Substitutions in a nanobody against a DUF4375 domain-containing protein

The target was a DUF4375 domain-containing protein from Bacteroidota: MKLKLTIFILTLIMSINTFAQIQQNDYNLFQAKEFSKDISLFKAKTFLIHNVLKTSESALQFEAIPLAAASSGEMTTLLYKCESQNKEGLVLGFYGEYWNDAGVIFQGYGFKNLSKDQAFEFLNKIESEIDKNNKFLKSNNDNNNIVFEYNDLKVVIWTTSGSYLMRIYWNGFDSTWEKTSYERSKRRFERKI

The starting nanobody, numbered sequentially along its chain, was: EVQLLESGGGEVQPGGSLRLSCAASGFISILDYLSWYRQAPGKQREWVSVIMGIVVKLYAESVKGRFTISRDNAKNTLYLQMSSLRAEDTAVYYCARYRKSGGRASLVSWGQGTLVTVKP

Structure prediction before any mutation:
């Protein structure tokens, strides 16, 4: 009688440990590097549906067009349009490790919505600041930096090996955005919006 | 191999101030995170503050408004300005360096610690 209860308790303890390991592995699946491009697009679309668009029992038509994914695996850009609600803009995806106010590092993702006007303002400000500061930045690779804010986004830009690199700070994320991914995002946004 | 060395600890009265320093033996990338932790006798080490790159600073709730983290990249030095000190701030303070690469922040260095004692 007691042996059967002891075996049951030990089996339950092992099951709990297995469940905890599965949860940790599922949490790590939020890294863009470990998922297909389609998984990241699905997460961005879910953000649109829950936070940007107004849904009802009636079908809603909207476009969601991936523009670029940074080679760092830390940023994505998505264009969206919903004509019936007069909503259009850019979704910035942030991926990787995220430091919370309790000093704990989590792996995860987050999305920032920019309206059409905000998206143009942000993308154009990056270009403008690079143009204005080009000589300063290139005169001392890796060491000369500029920093500026756009709303709750903070942007640090420098040069390395003759190319611009930037770090975007938002909501505990600090994602690296390479020159080519930024330029591709801006160009495609301008063409398709 | 970059080594970290804390200094500036000592004894202080309640309500007093101290400035801790953490000197690195070599270059620290602006992409790295630099953090302060503390450990009181018989307690687990706890996070105090972090500076992420050069612009983002976070603080534990227990020190927010009283402590200020900063870094001087030219000197490869991390600072913690502590004010309005309390008895519960008594601990050995450690600096830590995290390397940020590929979306991950990996702990790569600890300092040896500096003792702060706030007299009761």
């Amino acid at each position: 009688m007691k042996l059967k209860l002891t075996i049951f308790i030990l089996t339950l303890i092992m099951s709990i440990n297995t469940f905890a390991q599965i949860q940790q592995n599922d949490y790590n699946l939020f890294q863009a590097k470990e998922f297909s491009k389609d998984i990241s697009l699905f997460k961005a679309k879910t953000f649109l549906i829950h936070n940007v668009l107004k849904t009802s029992e009636s079908a809603l038509q909207f476009e969601a067009i991936p523009l670029a994914a940074a080679s760092s695996g830390e940023m994505t850009t998505l264009l969206y349009k919903c004509e019936s609600q007069n909503k259009e803009g850019l979704v910035l995806g942030f991926y990787g490790e995220y430091w919370n106010d309790a000093g704990v590092i989590f792996q995860g993702y987050g999305f920032k919505n920019l309206s059409k006007d905000q998206a143009f303002e942000f993308l154009n400000k990056i270009e403008s600041e690079i143009d204005k500061n080009n000589k300063f930045l290139k005169s001392n690779n890796d060491n000369n930096n500029i920093v500026f804010e756009y709303n709750d986004l903070k942007v640090v830009i420098w040069t390395t090996s003759g190319s611009y690199l930037m770090r975007i700070y938002w909501n505990g994320f600090d994602s690296t955005w390479e020159k080519t991914s930024y330029e591709r995002s801006k160009r495609r946004f301008e063409r398709k919006i | 191999e970059v080594q970290l060395l804390e200094s500036g600890g000592g004894e202080v009265q309640p309500g007093g101030s101290l400035r801790l320093s953490c000197a690195a033996s070599g270059f620290i990338s602006i992409l790295d995170y630099l953090s302060w932790y503390r450990q009181a006798p018989g307690k687990q080490r706890e996070w105090v503050s972090v500076i992420m790159g050069i612009v983002v600073k976070l603080y534990a709730e227990s020190v927010k408004g009283r402590f200020t983290i900063s870094r001087d990249n030219a000197k490869n030095t991390l600072y913690l300005q502590m004010s309005s000190l309390r008895a519960e701030d008594t601990a050995v303070y450690y600096c830590a360096r995290y390397r940020k690469s590929g979306g991950r922040a990996s702990l790569v260095s600890w300092g040896q610690g500096t003792l702060v004692t706030v007299k009761p």

All structures and binding effects here were computed rather than measured, and they may be mistaken.

The first step changed binder Ile30 to Arg in CDR1 and Tyr59 to Trp in CDR2. With these substitutions, the binder was predicted to grip the target about the same. Ile30 had rested on target Trp158, while Tyr59 had only grazed target Asp101. The variant could not be placed reliably, and the starting design remained the running best.

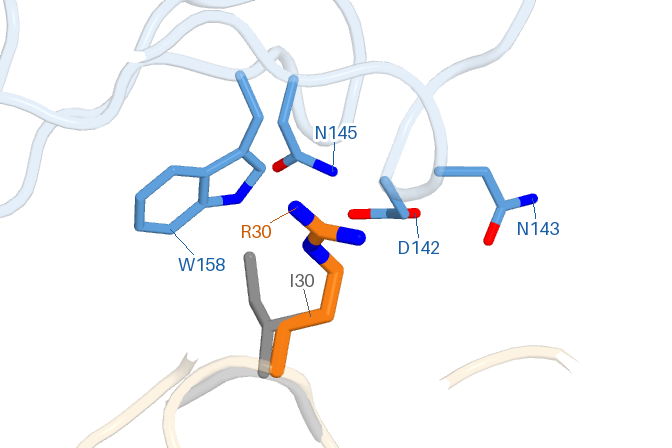
Binder Ile30 to Arg, overlaid on the earlier pose, with the old side chain gray, the new one orange, and target Asp142, Asn145 and Trp158 blue. Dashes in these pictures mark polar contacts in a single prediction; some don't hold up in repeat predictions, and the text doesn't count them.

After binder Met52 to Asn in CDR2 and Gly103 to His in CDR3, the predicted affinity was lower. Met52 had lain against target Trp99 and Asp174, and the Gly103 backbone had hydrogen-bonded to target Glu74 and Glu97. Either site could have suffered, but the new contacts were uncertain.

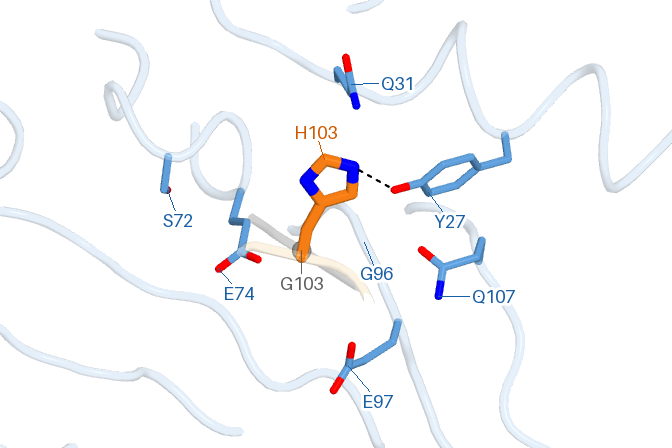
Binder Gly103 to His, near target Ser72, Glu74 and Glu97.

For the binder's Leu31 to Val variant in CDR1, the computed affinity held steady. Valine kept leucine's contacts with target Trp158 and Arg167, so a shorter side chain seemed sufficient. Binder Val55 also reached target Val147, but the substitution was not carried forward.

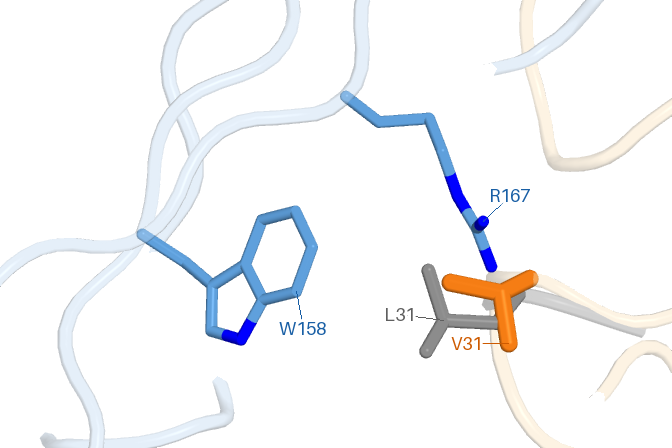
Binder Leu31 to Val, beside target Trp158 and Arg167.

With Tyr98 to Ser in CDR3, the binder was predicted to grip the target worse. The tyrosine had packed against target Trp99 and Ile105. No dependable pose emerged, but a small polar serine would probably leave those nonpolar side chains less covered.

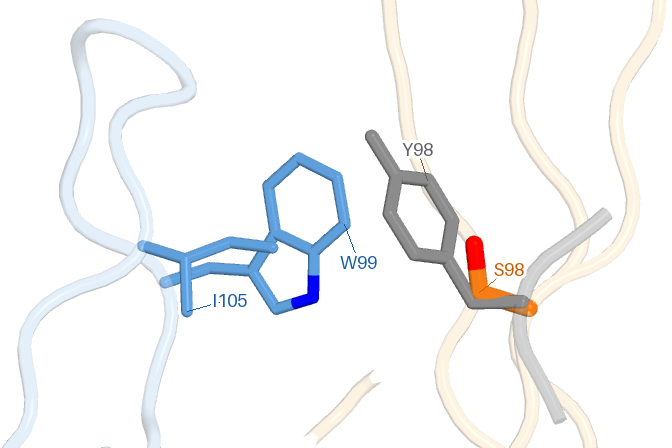
Binder Tyr98 to Ser, beside target Trp99 and Ile105.

After binder Val50 to Phe in CDR2 and Tyr98 to Ile, the modelled affinity was lower. Both original residues had touched target Trp99. Their replacements were hydrophobic, suggesting that shape mattered as well as greasiness, although there was no trustworthy structure to check.

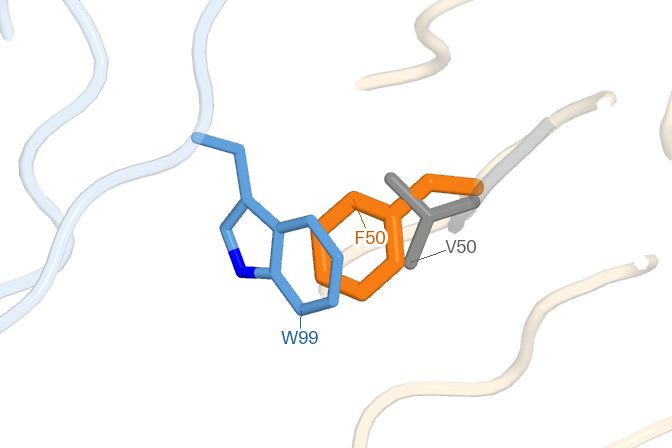
Binder Val50 to Phe, beside target Trp99.

For the variant with binder Met52 to Tyr and, in CDR3, Arg104 to Leu, the predicted affinity declined. A rigid ring replaced the flexible methionine that had met target Trp99, and the positive charge beside target Glu97 was removed. With the pose unresolved, either could have been responsible.

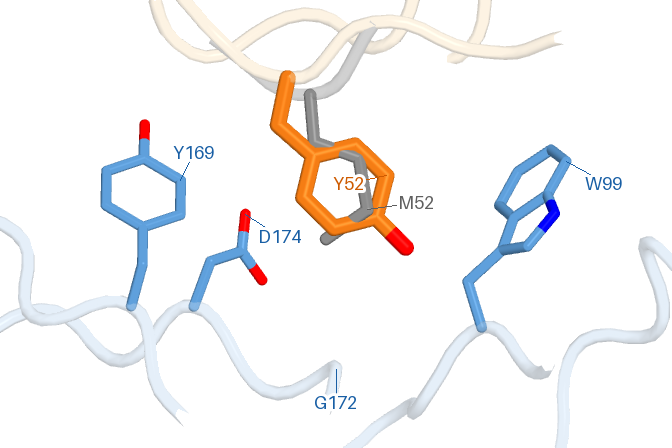
Binder Met52 to Tyr, overlaid on the earlier pose near target Trp99, Tyr169 and Asp174.

With Leu58 to Trp in CDR2 and Gly103 to His, the binder was expected to grip worse. Leu58 had leaned on target Trp99, and Gly103 had bonded to the target through its backbone. Both substitutions added bulk, so crowding was plausible, though the model gave no firm placement.

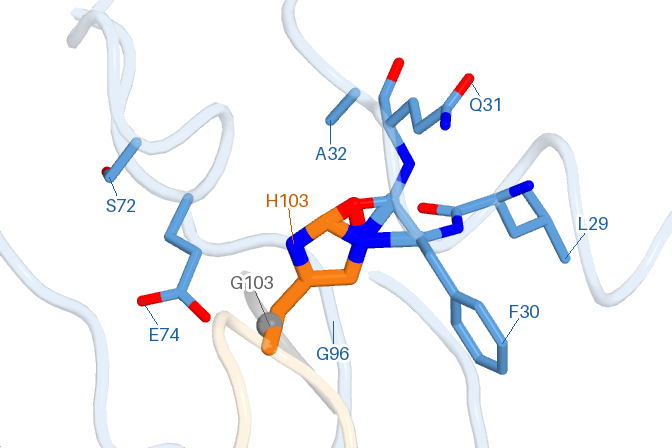
Binder Gly103 to His, near target Gln31, Ser72 and Glu74.

After binder Lys57 to Glu in CDR2 and Gly102 to Arg in CDR3, the computed affinity was about the same. Lys57 had made no lasting contact, and Gly102 had merely brushed target Ser72 and Glu74, so there was perhaps little to lose. The new arrangement was unclear, and neither substitution was kept.

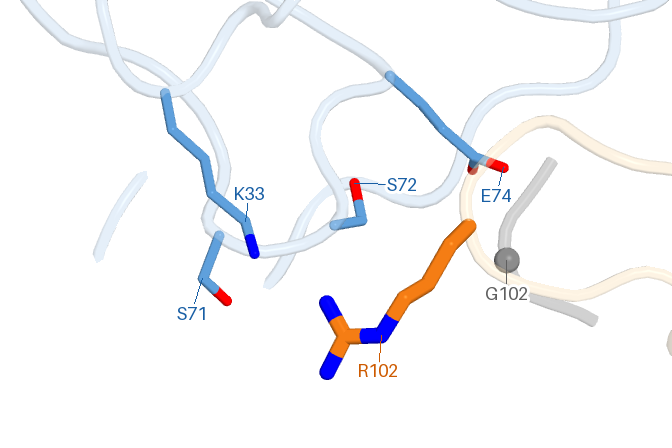
Binder Gly102 to Arg, near target Lys33, Ser72 and Glu74.

For the variant with Val50 to Ile and Val55 to Asp, both in the binder's CDR2, the predicted affinity declined. Val50 had touched target Trp99, and Val55 had nestled against target Lys154, Val156 and Tyr169. A carboxylate may have suited that largely nonpolar patch poorly despite the lysine, but the pose was unreliable and neither substitution was tested alone.

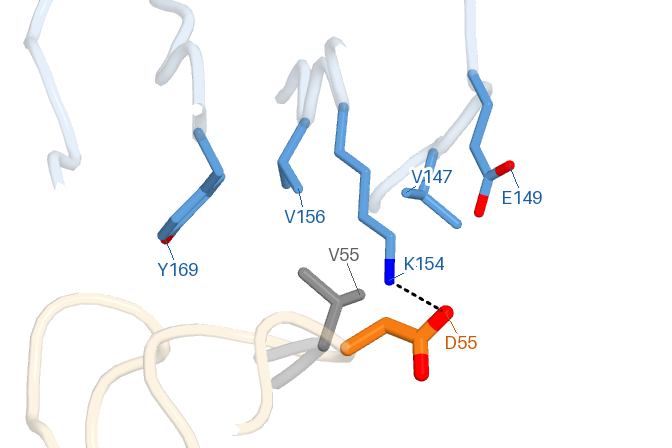
Binder Val55 to Asp, near target Lys154, Val156 and Tyr169.

With Leu31 to Thr and, in CDR3, Ala105 to Leu, the binder was predicted to grip better, and this became the running best. Thr31 preserved the contacts with target Trp158 and Arg167. Leu105 kept alanine's backbone hydrogen bond to target Glu97 and added packing against that residue and target Ile105.

Elsewhere, binder Lys100 gained a hydrogen bond to the target's Glu97 backbone and no longer sat near the like charge of target Arg167. Binder Ser35 met target Trp99, while binder Ile54 left target Val156. The leucine's extra packing offered a likely explanation, though the substitutions were not separated.

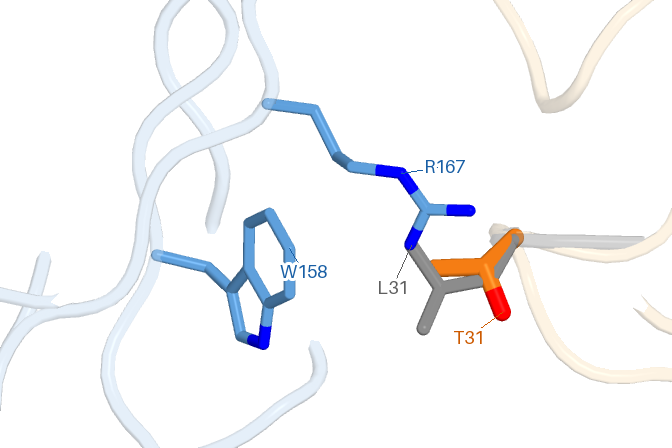
Binder Leu31 to Thr, beside target Trp158 and Arg167.

After binder Ile30 to Asn and Gly102 to Leu, the modelled affinity was higher, and both were carried forward. Ile30 had only packed against target Asn145 and Trp158. Asparagine stayed on Trp158 and hydrogen-bonded to Asn145 and the backbone of target Asp142, so its amide appeared to suit this polar spot.

Where glycine had made glancing contacts, Leu102 lay against target Lys33 and formed a backbone hydrogen bond with target Ser72. The pose also shifted, bringing binder Phe27 onto target Asp142 and adding backbone hydrogen bonds from binder Thr31 and Met52 to target Arg167 and Tyr169, respectively. The credit belonged to the pair.

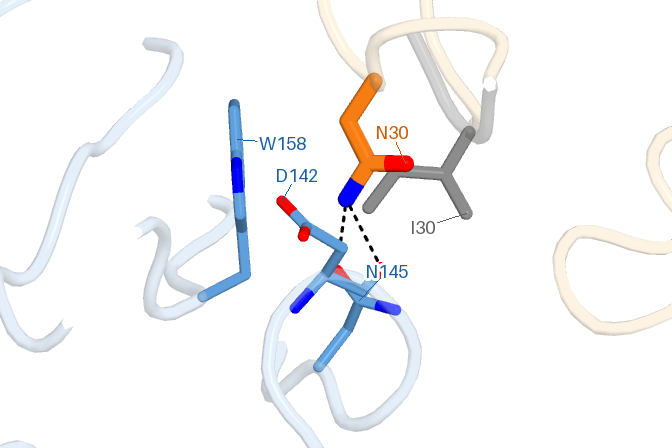
Binder Ile30 to Asn, beside target Asp142, Asn145 and Trp158.

For the binder's Gly103 to Asp variant, the predicted affinity declined sharply. The backbone bond to target Glu97 survived, but the aspartate pressed against target Glu74, putting two negative charges together. The pose moved, and although binder Lys100 gained a salt bridge to Glu74, its bond to the Glu97 backbone broke, as did that from binder Thr31 to target Arg167. Charge, bulk or both probably disturbed a site suited to glycine.

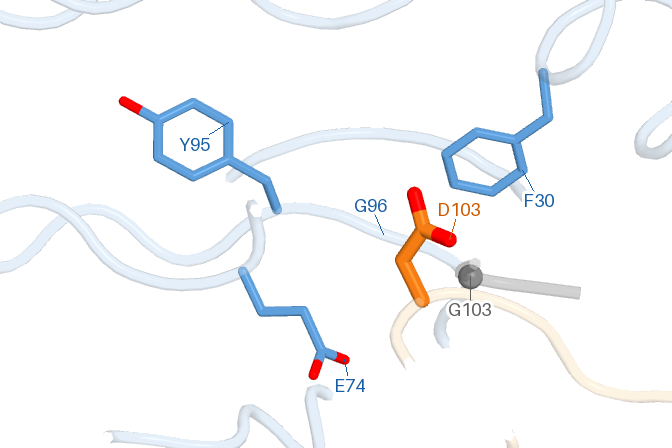
Binder Gly103 to Asp, near target Glu74, Tyr95 and Gly96.

With Ile54 to Asn in CDR2, the binder was predicted to grip worse. In the running best, isoleucine lay against target Asn145 and Val156. Asparagine found no stable partner, and binder Tyr33 lost its packing against target Asp174. Position 54 apparently benefited from a nonpolar surface.

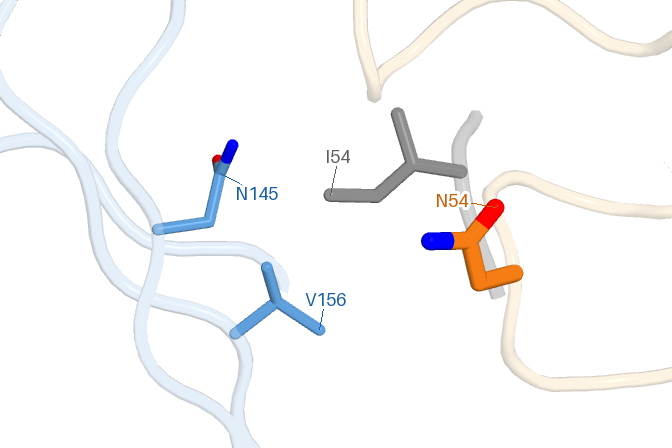
Binder Ile54 to Asn, beside target Asn145 and Val156.

After binder Met52 to Ile, the computed affinity was about the same, and methionine was retained. The backbone hydrogen bond to target Tyr169 gave way to light touches on target Trp99, Tyr169 and Asp174, and binder Thr31 lost its bond to target Arg167. The contacts did not explain why this cost so little.

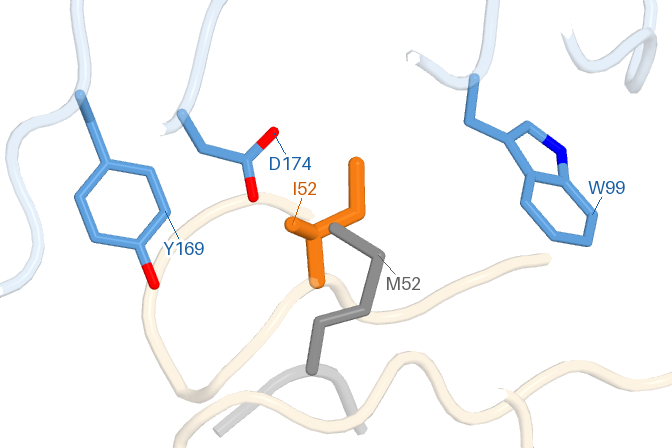
Binder Met52 to Ile, near target Trp99, Tyr169 and Asp174.

For the variant with binder Phe27 to Leu in CDR1 and Tyr98 to Phe, the predicted affinity declined. Leu27 lost phenylalanine's contact with target Asp142, whereas Phe98 stayed on target Trp99 and added target Ile105. This pointed toward position 27, without excluding a role for the missing tyrosine hydroxyl.

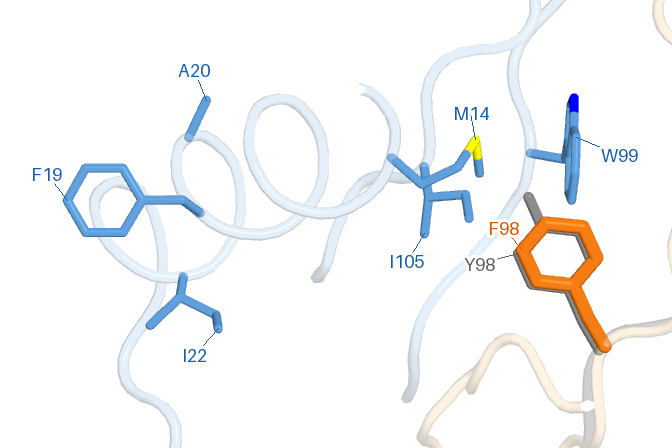
Binder Tyr98 to Phe, near target Trp99 and Ile105.

With Tyr33 to Asp in CDR1, the binder was predicted to grip far better, making this the running best. Tyrosine had packed against target Trp99 and Asp174 and hydrogen-bonded to the latter. Aspartate still touched Trp99, now hydrogen-bonded to it, and formed a salt bridge with target Arg167. A carboxylate can both accept a bond from an indole NH and pair with arginine, which probably explained the gain.

The neighbours adjusted as well. Binder Met52 and Leu105 replaced binder Ser35 and Trp47 against target Trp99, and the backbone of binder Asn30 bonded to target Arg167.

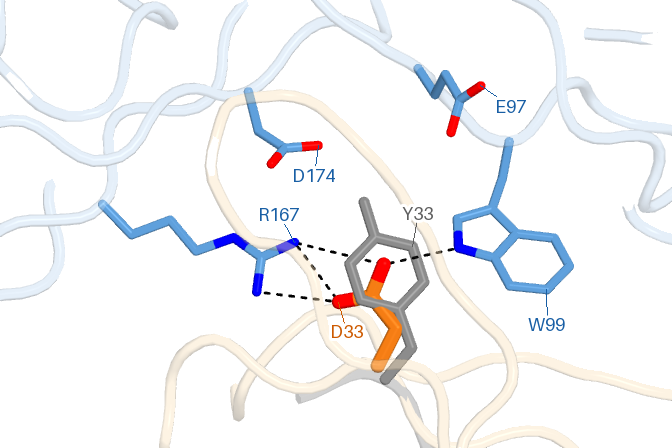
Binder Tyr33 to Asp, among target Glu97, Trp99, Arg167 and Asp174.

After binder Val50 to Tyr and, in CDR3, Leu107 to Trp, the modelled affinity was far lower. Val50 had sat against target Trp99, while Leu107 had no consistent contact. No convincing pose was found. Crowding at position 50 would fit all the larger residues tried there, but each had come with a second substitution.

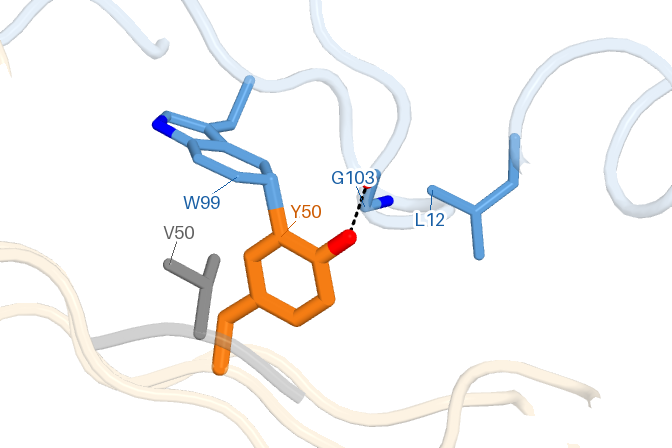
Binder Val50 to Tyr, near target Leu12, Trp99 and Gly103.

For the variant with binder Met52 to Tyr and Val55 to Glu, the predicted affinity declined steeply. Tyr52 still touched target Trp99 but lacked the backbone bond to target Tyr169. Glu55 traded packing against target Val156 for a salt bridge with target Lys154. Binder Asn30 and Thr31 also lost hydrogen bonds to target Asp142 and Arg167, respectively, and the new ion pair apparently could not compensate.

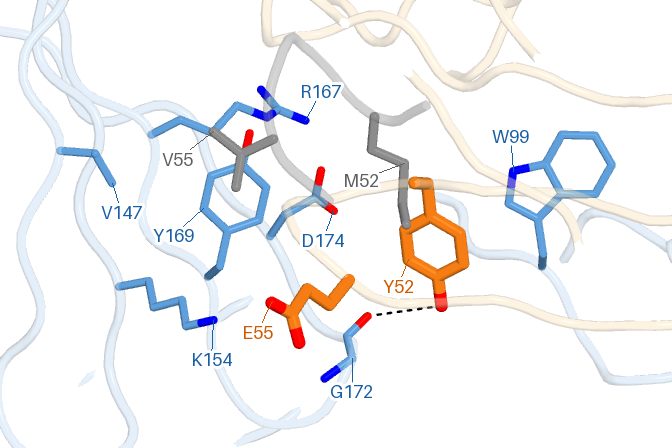
Binder Met52 to Tyr and Val55 to Glu, near target Trp99, Lys154 and Tyr169.

The best design overall carried Ile30 to Asn, Leu31 to Thr, Tyr33 to Asp, Gly102 to Leu and Ala105 to Leu, and was predicted to bind far better than the start. Its sequence was: EVQLLESGGGEVQPGGSLRLSCAASGFISNTDDLSWYRQAPGKQREWVSVIMGIVVKLYAESVKGRFTISRDNAKNTLYLQMSSLRAEDTAVYYCARYRKSLGRLSLVSWGQGTLVTVKP

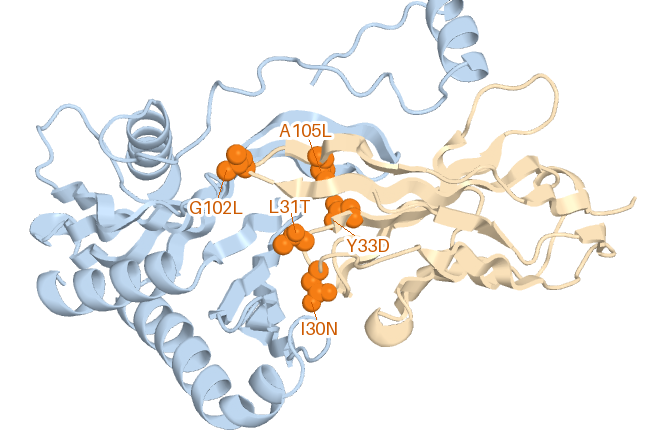
The final complex, with the target pale blue, the binder pale orange and the substituted side chains as orange spheres.

The predictions favored a binder that surrounded target Trp99 with nonpolar and aromatic side chains, here Val50, Met52, Leu58, Tyr98 and Leu105. The clearest single gain came from binder Asp33, an acid engaging both that tryptophan and target Arg167. A hydrogen-bonding Asn30, a small Thr31 and leucines at 102 and 105 were also favored in the binder, though they arrived in pairs. Hydrophobic Ile54 and Val55 covered target Val156, binder Lys100 paired with target Asp174, and binder Gly103 held its backbone against target Glu97.

The predictions argued most directly against an acid at binder position 103, a small polar residue at 98 and a polar one at 54. Less certainly, because the evidence came from paired substitutions, they disfavored extra bulk at 50, 58 or 103, tyrosine at 52, acids at 55 and loss of the ring at 27.